The target was a DUF4138 domain-containing protein from Hymenobacter.

Target sequence: MIQKLGIILLLIGLTSANGVAQSPRKVTRLRIVKTEFLGYREYVITDSTIRVEIHDVATTDSLLVREITSVERNQLLAPLDQVYLSGLKNSYQGKSTDTDMPGYTFMVVKGSFAKQINLYEYRLRCLYDVSVRLDALLPEAFRLNYATYTAK

Starting nanobody, numbered sequentially along the chain: QVQLVESGGGLVQAGGSLRLSCAASGNILRILDAGWYRQTPGSQRELVATIFDTLRSSAGNTNYVDSVKGRFTISGDNAKNTVYLQMSSLKPEDTAVYYCNLLGIIRGRGGVYNYWGQGTQVTVSS

Structure prediction before any mutation:
Amino acid sequence: MIQKLGIILLLIGLTSANGVAQSPRKVTRLRIVKTEFLGYREYVITDSTIRVEIHDVATTDSLLVREITSVERNQLLAPLDQVYLSGLKNSYQGKSTDTDMPGYTFMVVKGSFAKQINLYEYRLRCLYDVSVRLDALLPEAFRLNYATYTAK
Amino acid sequence: QVQLVESGGGLVQAGGSLRLSCAASGNILRILDAGWYRQTPGSQRELVATIFDTLRSSAGNTNYVDSVKGRFTISGDNAKNTVYLQMSSLKPEDTAVYYCNLLGIIRGRGGVYNYWGQGTQVTVSS
Repeated sequence: MIQKLGIILLLIGLTSANGVAQSPRKVTRLRIVKTEFLGYREYVITDSTIRVEIHDVATTDSLLVREITSVERNQLLAPLDQVYLSGLKNSYQGKSTDTDMPGYTFMVVKGSFAKQINLYEYRLRCLYDVSVRLDALLPEAFRLNYATYTAK
Repeated sequence: QVQLVESGGGLVQAGGSLRLSCAASGNILRILDAGWYRQTPGSQRELVATIFDTLRSSAGNTNYVDSVKGRFTISGDNAKNTVYLQMSSLKPEDTAVYYCNLLGIIRGRGGVYNYWGQGTQVTVSS
């Protein structure tokens, strides 16, 4: 059963993470997957675009490519630039037992350093802040809506 | 539960061709990224080829180690949850155990995870 993982993420082949402090502070790539029971959405933020794919059993797949300026990109990613990514957990799960709520995976790259965080029913503040800024750049049908559920 | 099944390895003469396959089964929705690695005894595992976003099979989303450029091609088929490595003009120095690595989306509340295959032997005789 146990698979030895030589490399955790395919995007980065660097081996410098052991005992070494955080690599460059600015986010160079952000990828978000929202998983739902009957489909998923993928968000890729590059230097100059936001690409959104919506995959749903009931409908034809949807694609949006939105051009972004360097100013828009920097403002979008700023909440993550200050974050010490190696100090975050690889997964966060809230108290809910509802199996129909979406899952979220954030894959963050800072130069040669990569972090993947799986979240279920959990609002991690820095990721929430990015998601709000992301959604402000997207039409409603393509919005991520990460952790917009609030316990009352 | 996701399992990877690698196939297509074996013995081939120098100059020959093989096609490796890595099929994912279980509760996987989609392969996002994939890669092929190889290892010889006494050496560290070496990256051979990667493909990012397997739905968009464009030239800009693949990378190769220099020693295989022009000879090996990585590709994906998300309908079959399968990644391929087409190997041509094989040389004795390509002899190794080849491993696939997949980044996949898991159904339901599962999230995204990396998976490794068990490896398939490729032997190139001179």

All structures and binding changes below came from computational prediction, and none was measured in the lab.

## Variant 1: L103P

When L103P was modeled, the complex with the target was destabilized. In the binder's CDR3, L103 had only grazed target L10, R31, M107 and Q116, yet the proline variant could not be placed reliably. Proline restricts the backbone and lacks an amide hydrogen, so it may have disturbed the base of the loop.

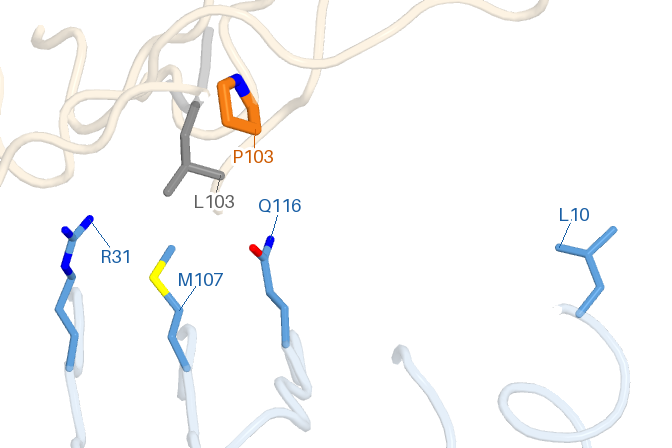
L103P near target L10, R31, M107 and Q116, with the old side chain in gray, the new one in orange and target residues in blue. The close-ups each come from a single predicted structure, whose polar contacts are dashed; the text follows the consensus of the predictions, so the two can differ.

## Variant 2: V112A

Introduced into the parent sequence, V112A produced essentially no change in predicted binding. The CDR3 valine had rested against target V33, T105 and Q116. Alanine kept only the T105 packing and the pose shifted, but the backbone hydrogen bonds to target T105, Q116 and N118 survived. This position probably worked mainly through its backbone. Valine was retained.

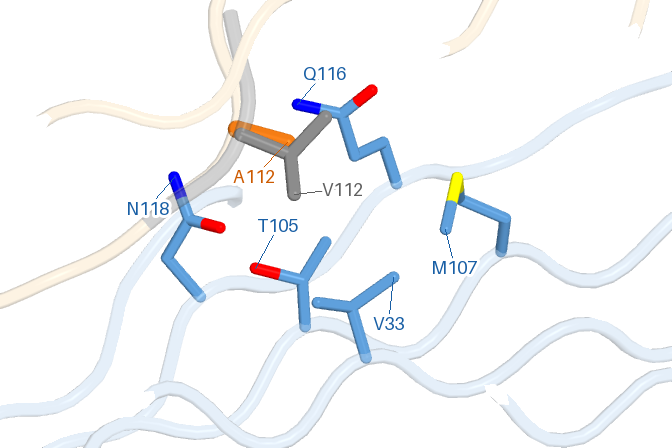
V112A with target V33, T105, M107, Q116 and N118.

## Variant 3: L55R

Computed for L55R: tighter binding to the target. The CDR2 leucine had made only marginal contact with target Y40, whereas arginine formed a salt bridge with target E53, despite lying near the positive target R51. Binder F52 also gained packing against target R29, and binder D53 no longer sat close to the like-charged target E42. The new ion pair and the relieved repulsion plausibly both helped. L55R joined the parent sequence.

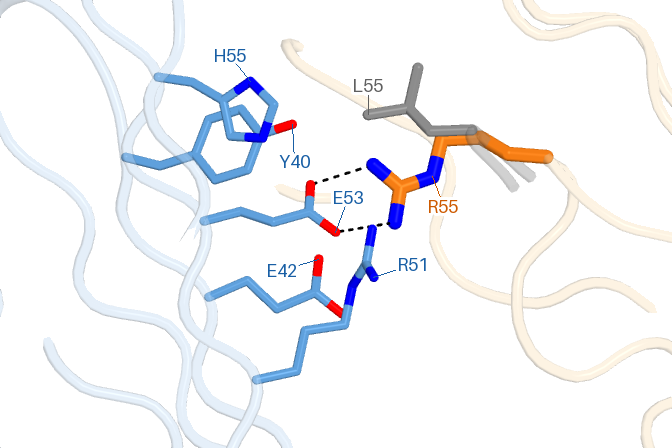
L55R with target Y40, E42, R51, E53 and H55.

## Variant 4: I105A

When I105A was modeled, the complex was destabilized. The CDR3 isoleucine had lain against target V33 and Y40, while alanine merely brushed target T35. The pose shifted, bringing binder L29 onto target T35 and binder R30 near the like-charged target R31. A methyl group was probably too small to cover this hydrophobic patch, and isoleucine stayed.

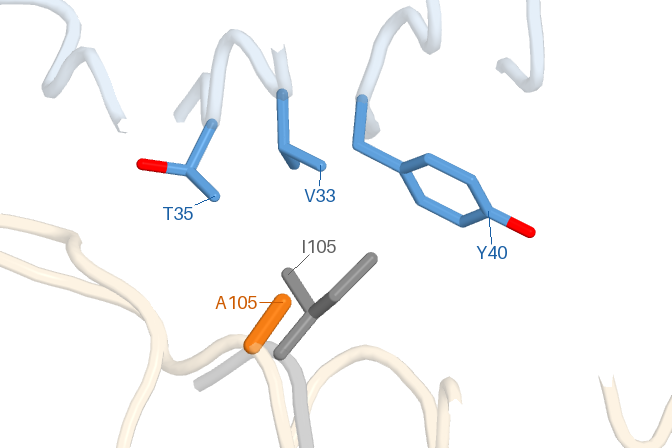
I105A with target V33, T35 and Y40.

## Variant 5: F52L

In the parent sequence, F52L produced a large predicted loss in binding. The CDR2 phenylalanine had contacted target I7, R29 and R31, and with leucine no dependable binding pose emerged. An aromatic ring offers arginine side chains a broad face and cation–π interactions, which leucine presumably could not replace despite being hydrophobic. The mutation was dropped.

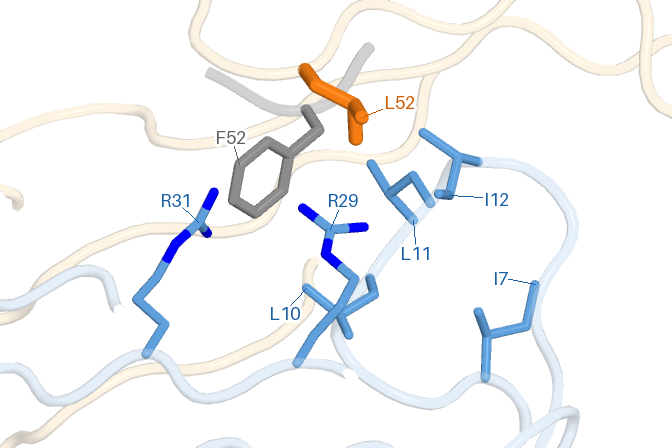
F52L with target I7, L10, L11, I12, R29 and R31.

## Variant 6: L32K

Computed for L32K: much weaker binding. In CDR1, L32 had been in light contact with target R31, V33, E42 and M107, and the lysine variant had no well-defined placement. Although target E42 was a potential partner, a positive charge beside target R31 and two hydrophobic residues may have been too costly. Leucine was kept.

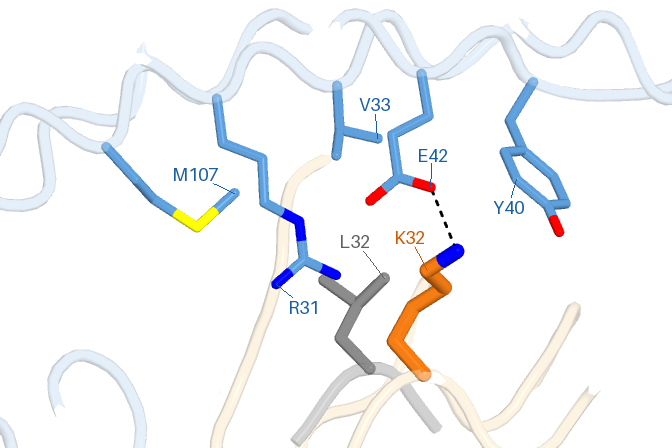
L32K with target R31, V33, Y40, E42 and M107.

## Variant 7: G111A

When G111A was modeled, the complex was strongly destabilized. This CDR3 glycine had only skimmed target T35, T105 and N118, and the alanine variant could not be positioned with any certainty. Those faint contacts did not explain such a large effect from one methyl group. The parent sequence was unchanged.

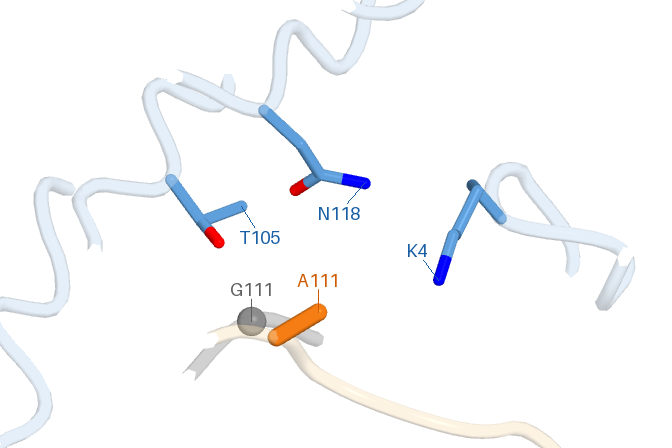
G111A with target K4, T105 and N118.

## Variant 8: G111F

Introduced into the parent sequence, G111F produced a large gain in predicted binding. Where glycine had made little contact, phenylalanine settled against target G103, Y104, N118 and L119. The pose shifted: binder L103 reached target L11, binder R109 reached target F37 and D100, and binder V112 lost its packing against target Q116. The ring probably buried a surface that neither glycine nor alanine could cover. G111F was carried forward.

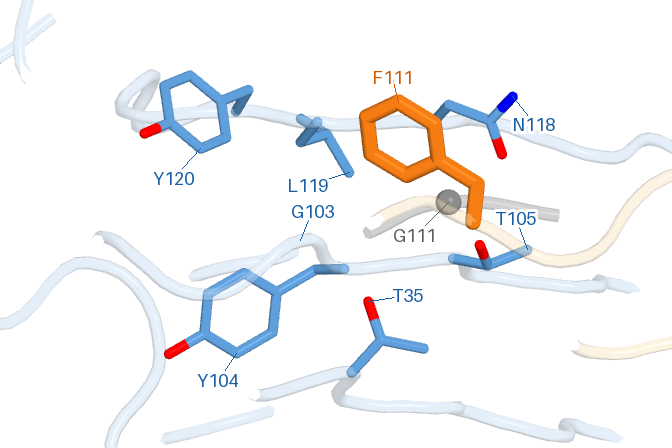
G111F with target T35, G103, Y104, T105, N118, L119 and Y120.

## Variant 9: G110P

Computed for G110P: tighter binding. Proline preserved the backbone hydrogen bond that this CDR3 glycine had made to target T35. The neighboring binder F111 added target Y120 to its contacts, while binder R109 left target F37 and D100. Proline may have stiffened the loop in a shape that seated the aromatic ring more fully. The parent sequence now carried L55R, G110P and G111F.

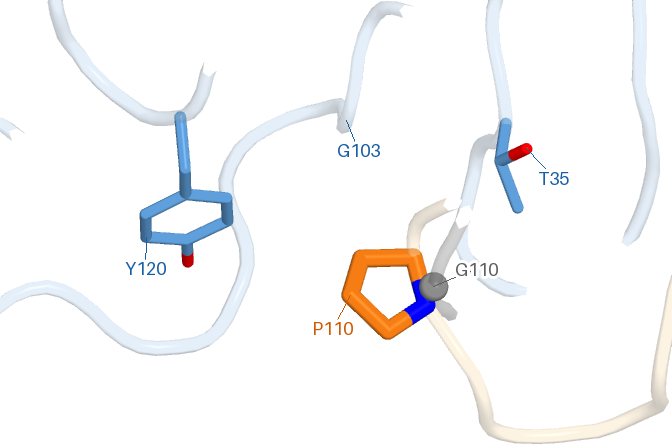
G110P with target T35, G103 and Y120.

## Variant 10: D33W

When D33W was modeled, the complex was strongly destabilized. The CDR1 aspartate had formed a salt bridge with target R31, and tryptophan lay against target M107 instead. In the shifted pose, binder L32 and F52 gained backbone hydrogen bonds to target R31, as did binder G60 to target R29, while binder R30 lost its hydrogen bond to target Y40. The new contacts apparently could not offset replacing the ion pair with a bulky neutral ring. Aspartate stayed.

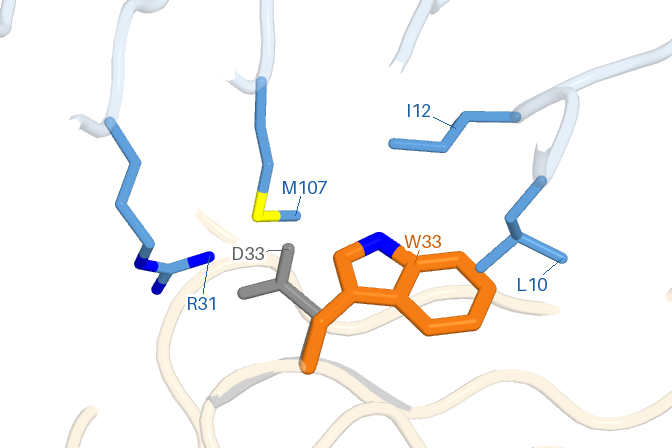
D33W with target L10, I12, R31 and M107, the old binder superimposed on the new pose.

## Variant 11: R109F

In the parent sequence, R109F produced no net change in predicted binding. Arginine and phenylalanine alike had only glancing contact with target T35. With this CDR3 side chain largely clear of the target, there was probably little charge interaction to lose or aromatic packing to gain. The mutation was not adopted.

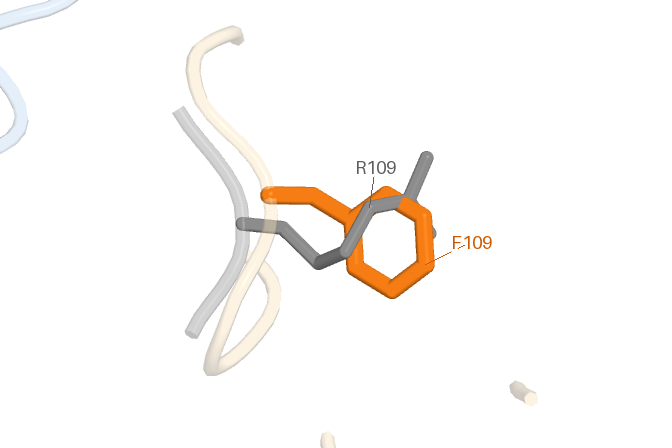
R109F, with no target residue close enough to be drawn.

## Variant 12: D33E

Computed for D33E: essentially unaltered binding. Glutamate kept the salt bridge with target R31 and added packing against that residue and target I12. Binder F52 gained a backbone hydrogen bond to target R31, and binder R30 lost its hydrogen bond to target Y40. Both changes had also occurred with D33W, so that variant's loss more likely reflected the missing charge or added bulk. Aspartate was retained.

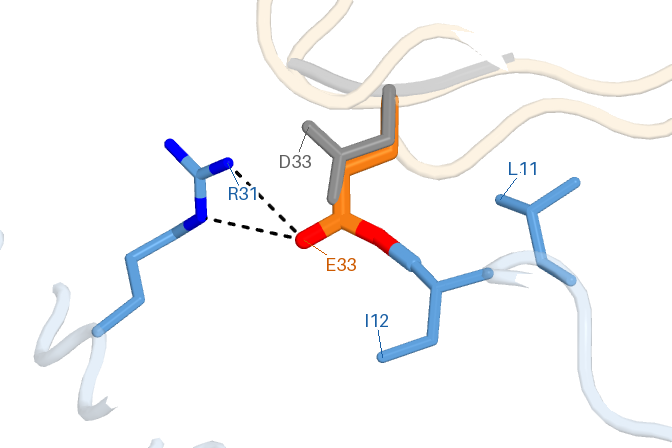
D33E with target L11, I12 and R31, the old binder superimposed on the new pose.

## Variant 13: F111S

When F111S was modeled, the complex was strongly destabilized. The binder's phenylalanine had spanned target G103, Y104, N118, L119 and Y120. Serine reached only N118, and the pose shifted. A small polar side chain apparently left most of this surface uncovered, so phenylalanine remained.

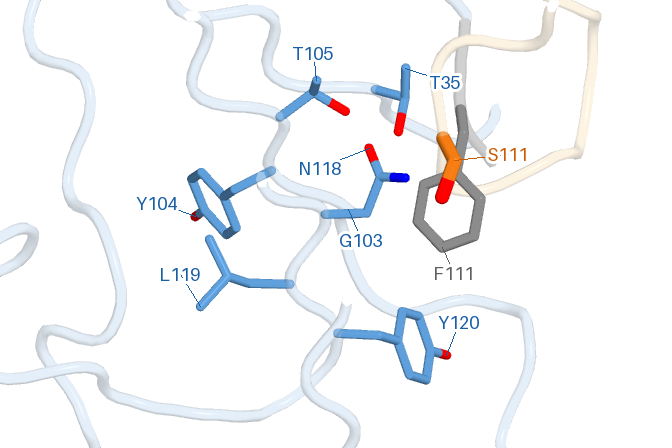
F111S with target T35, G103, Y104, T105, N118, L119 and Y120.

## Variant 14: D53G

Introduced into the parent sequence, D53G produced a loss in predicted binding. The CDR2 aspartate had only brushed target R31, and glycine made no consistent contact. As the pose shifted, binder R30 lost a salt bridge with target E42, though it also moved away from the like-charged target R31. The effect may have been indirect, with a more flexible CDR2 holding the neighboring loop less well. D53G was discarded.

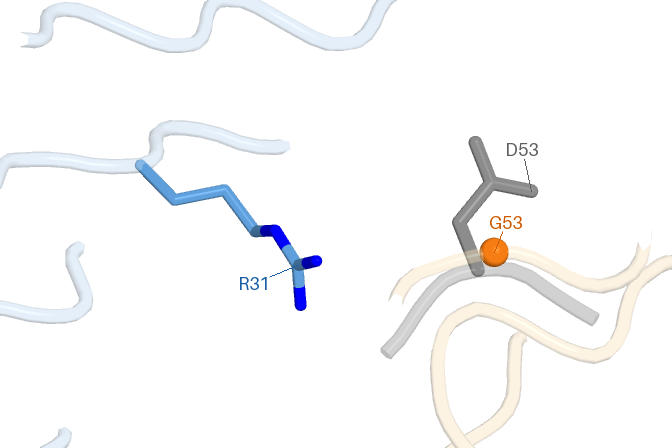
D53G with target R31.

## Variant 15: F111A

Computed for F111A: much weaker binding. Of the phenylalanine's packing partners, alanine retained only target N118. It made a backbone hydrogen bond to target T35, and binder P110 moved against target Y120, but these did not compensate. Since alanine and serine both fared poorly, loss of the large ring was a likelier cause than serine's polarity. Phenylalanine was kept.

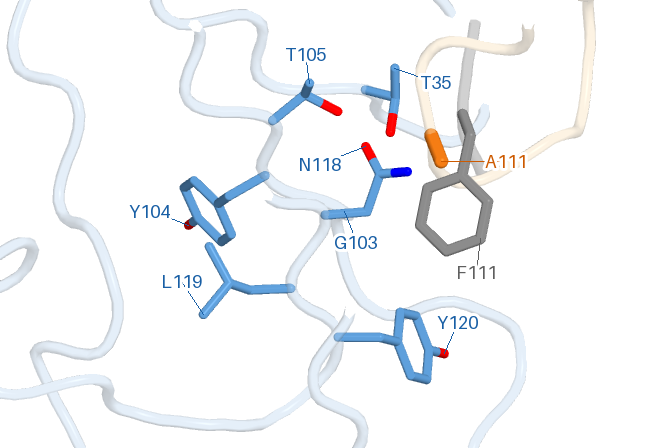
F111A with target T35, G103, Y104, T105, N118, L119 and Y120.

## Variant 16: L103F

When L103F was modeled, the stability of the complex was about the same. The CDR3 leucine had grazed target M107 and Q116. Phenylalanine made fuller contact with target L10, L11 and M107, while binder R30 lost its hydrogen bond to target Y40. The extra packing brought no net benefit, but its tolerance fitted the idea that proline had harmed this position through the backbone. Leucine stayed.

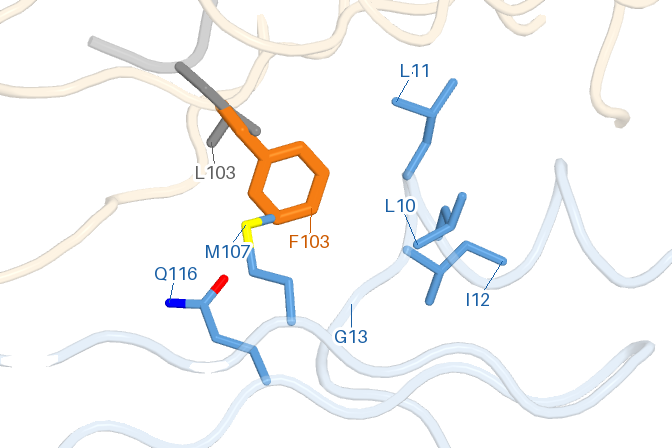
L103F with target L10, L11, I12, G13, M107 and Q116.

## Variant 17: R109H

In the parent sequence, R109H left predicted binding essentially unchanged. Histidine, like arginine and phenylalanine, made only marginal contact with target T35. This again suggested that the binder's side chain here contributed little, and arginine was retained.

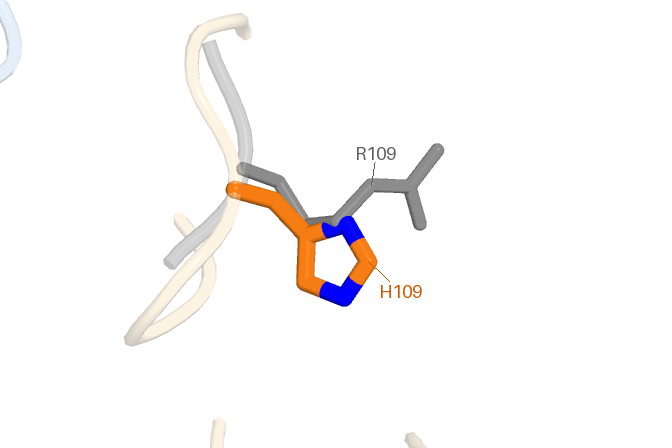
R109H, with the old binder superimposed on the new pose and no target residue close enough to be drawn.

## Final design

The best design combined L55R, G110P and G111F. It was predicted to bind far better than the starting nanobody, with a confidently modeled interface.

Final sequence: QVQLVESGGGLVQAGGSLRLSCAASGNILRILDAGWYRQTPGSQRELVATIFDTRRSSAGNTNYVDSVKGRFTISGDNAKNTVYLQMSSLKPEDTAVYYCNLLGIIRGRPFVYNYWGQGTQVTVSS

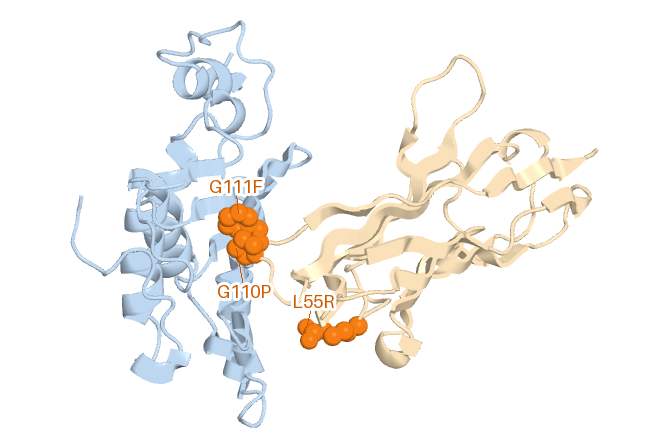
The whole final complex, with the target in pale blue, the binder in pale orange and side chains that differ from the start as orange spheres.

## What the predictions favored

The predictions favored a binder that covered the target's strands with large nonpolar side chains and paired with its charges. In CDR3, position 111 did best with an aromatic ring across target G103, Y104, N118, L119 and Y120. Proline beside it at 110 helped while keeping the backbone hydrogen bond to target T35. Binder position 105 needed hydrophobic bulk against target V33 and Y40, whereas 112 seemed to rely on backbone hydrogen bonds, to target T105 and Q116 in the final design.

In CDR1 and CDR2, the predictions favored an acid at 33 for target R31, arginine at 55 for target E53, and phenylalanine at 52 against target R29, R31 and V44. Binder L32 also rested against target R31, and binder R30 engaged target Y40 and E42, although R30 was never mutated.

The binder substitutions predicted to cost most were small side chains at 111, leucine at 52, lysine at 32 and tryptophan at 33. Proline at 103, alanine at 105 and glycine at 53 were also disfavored. Position 109 tolerated both replacements tried, but light contact alone was no sign that a position was safe to change.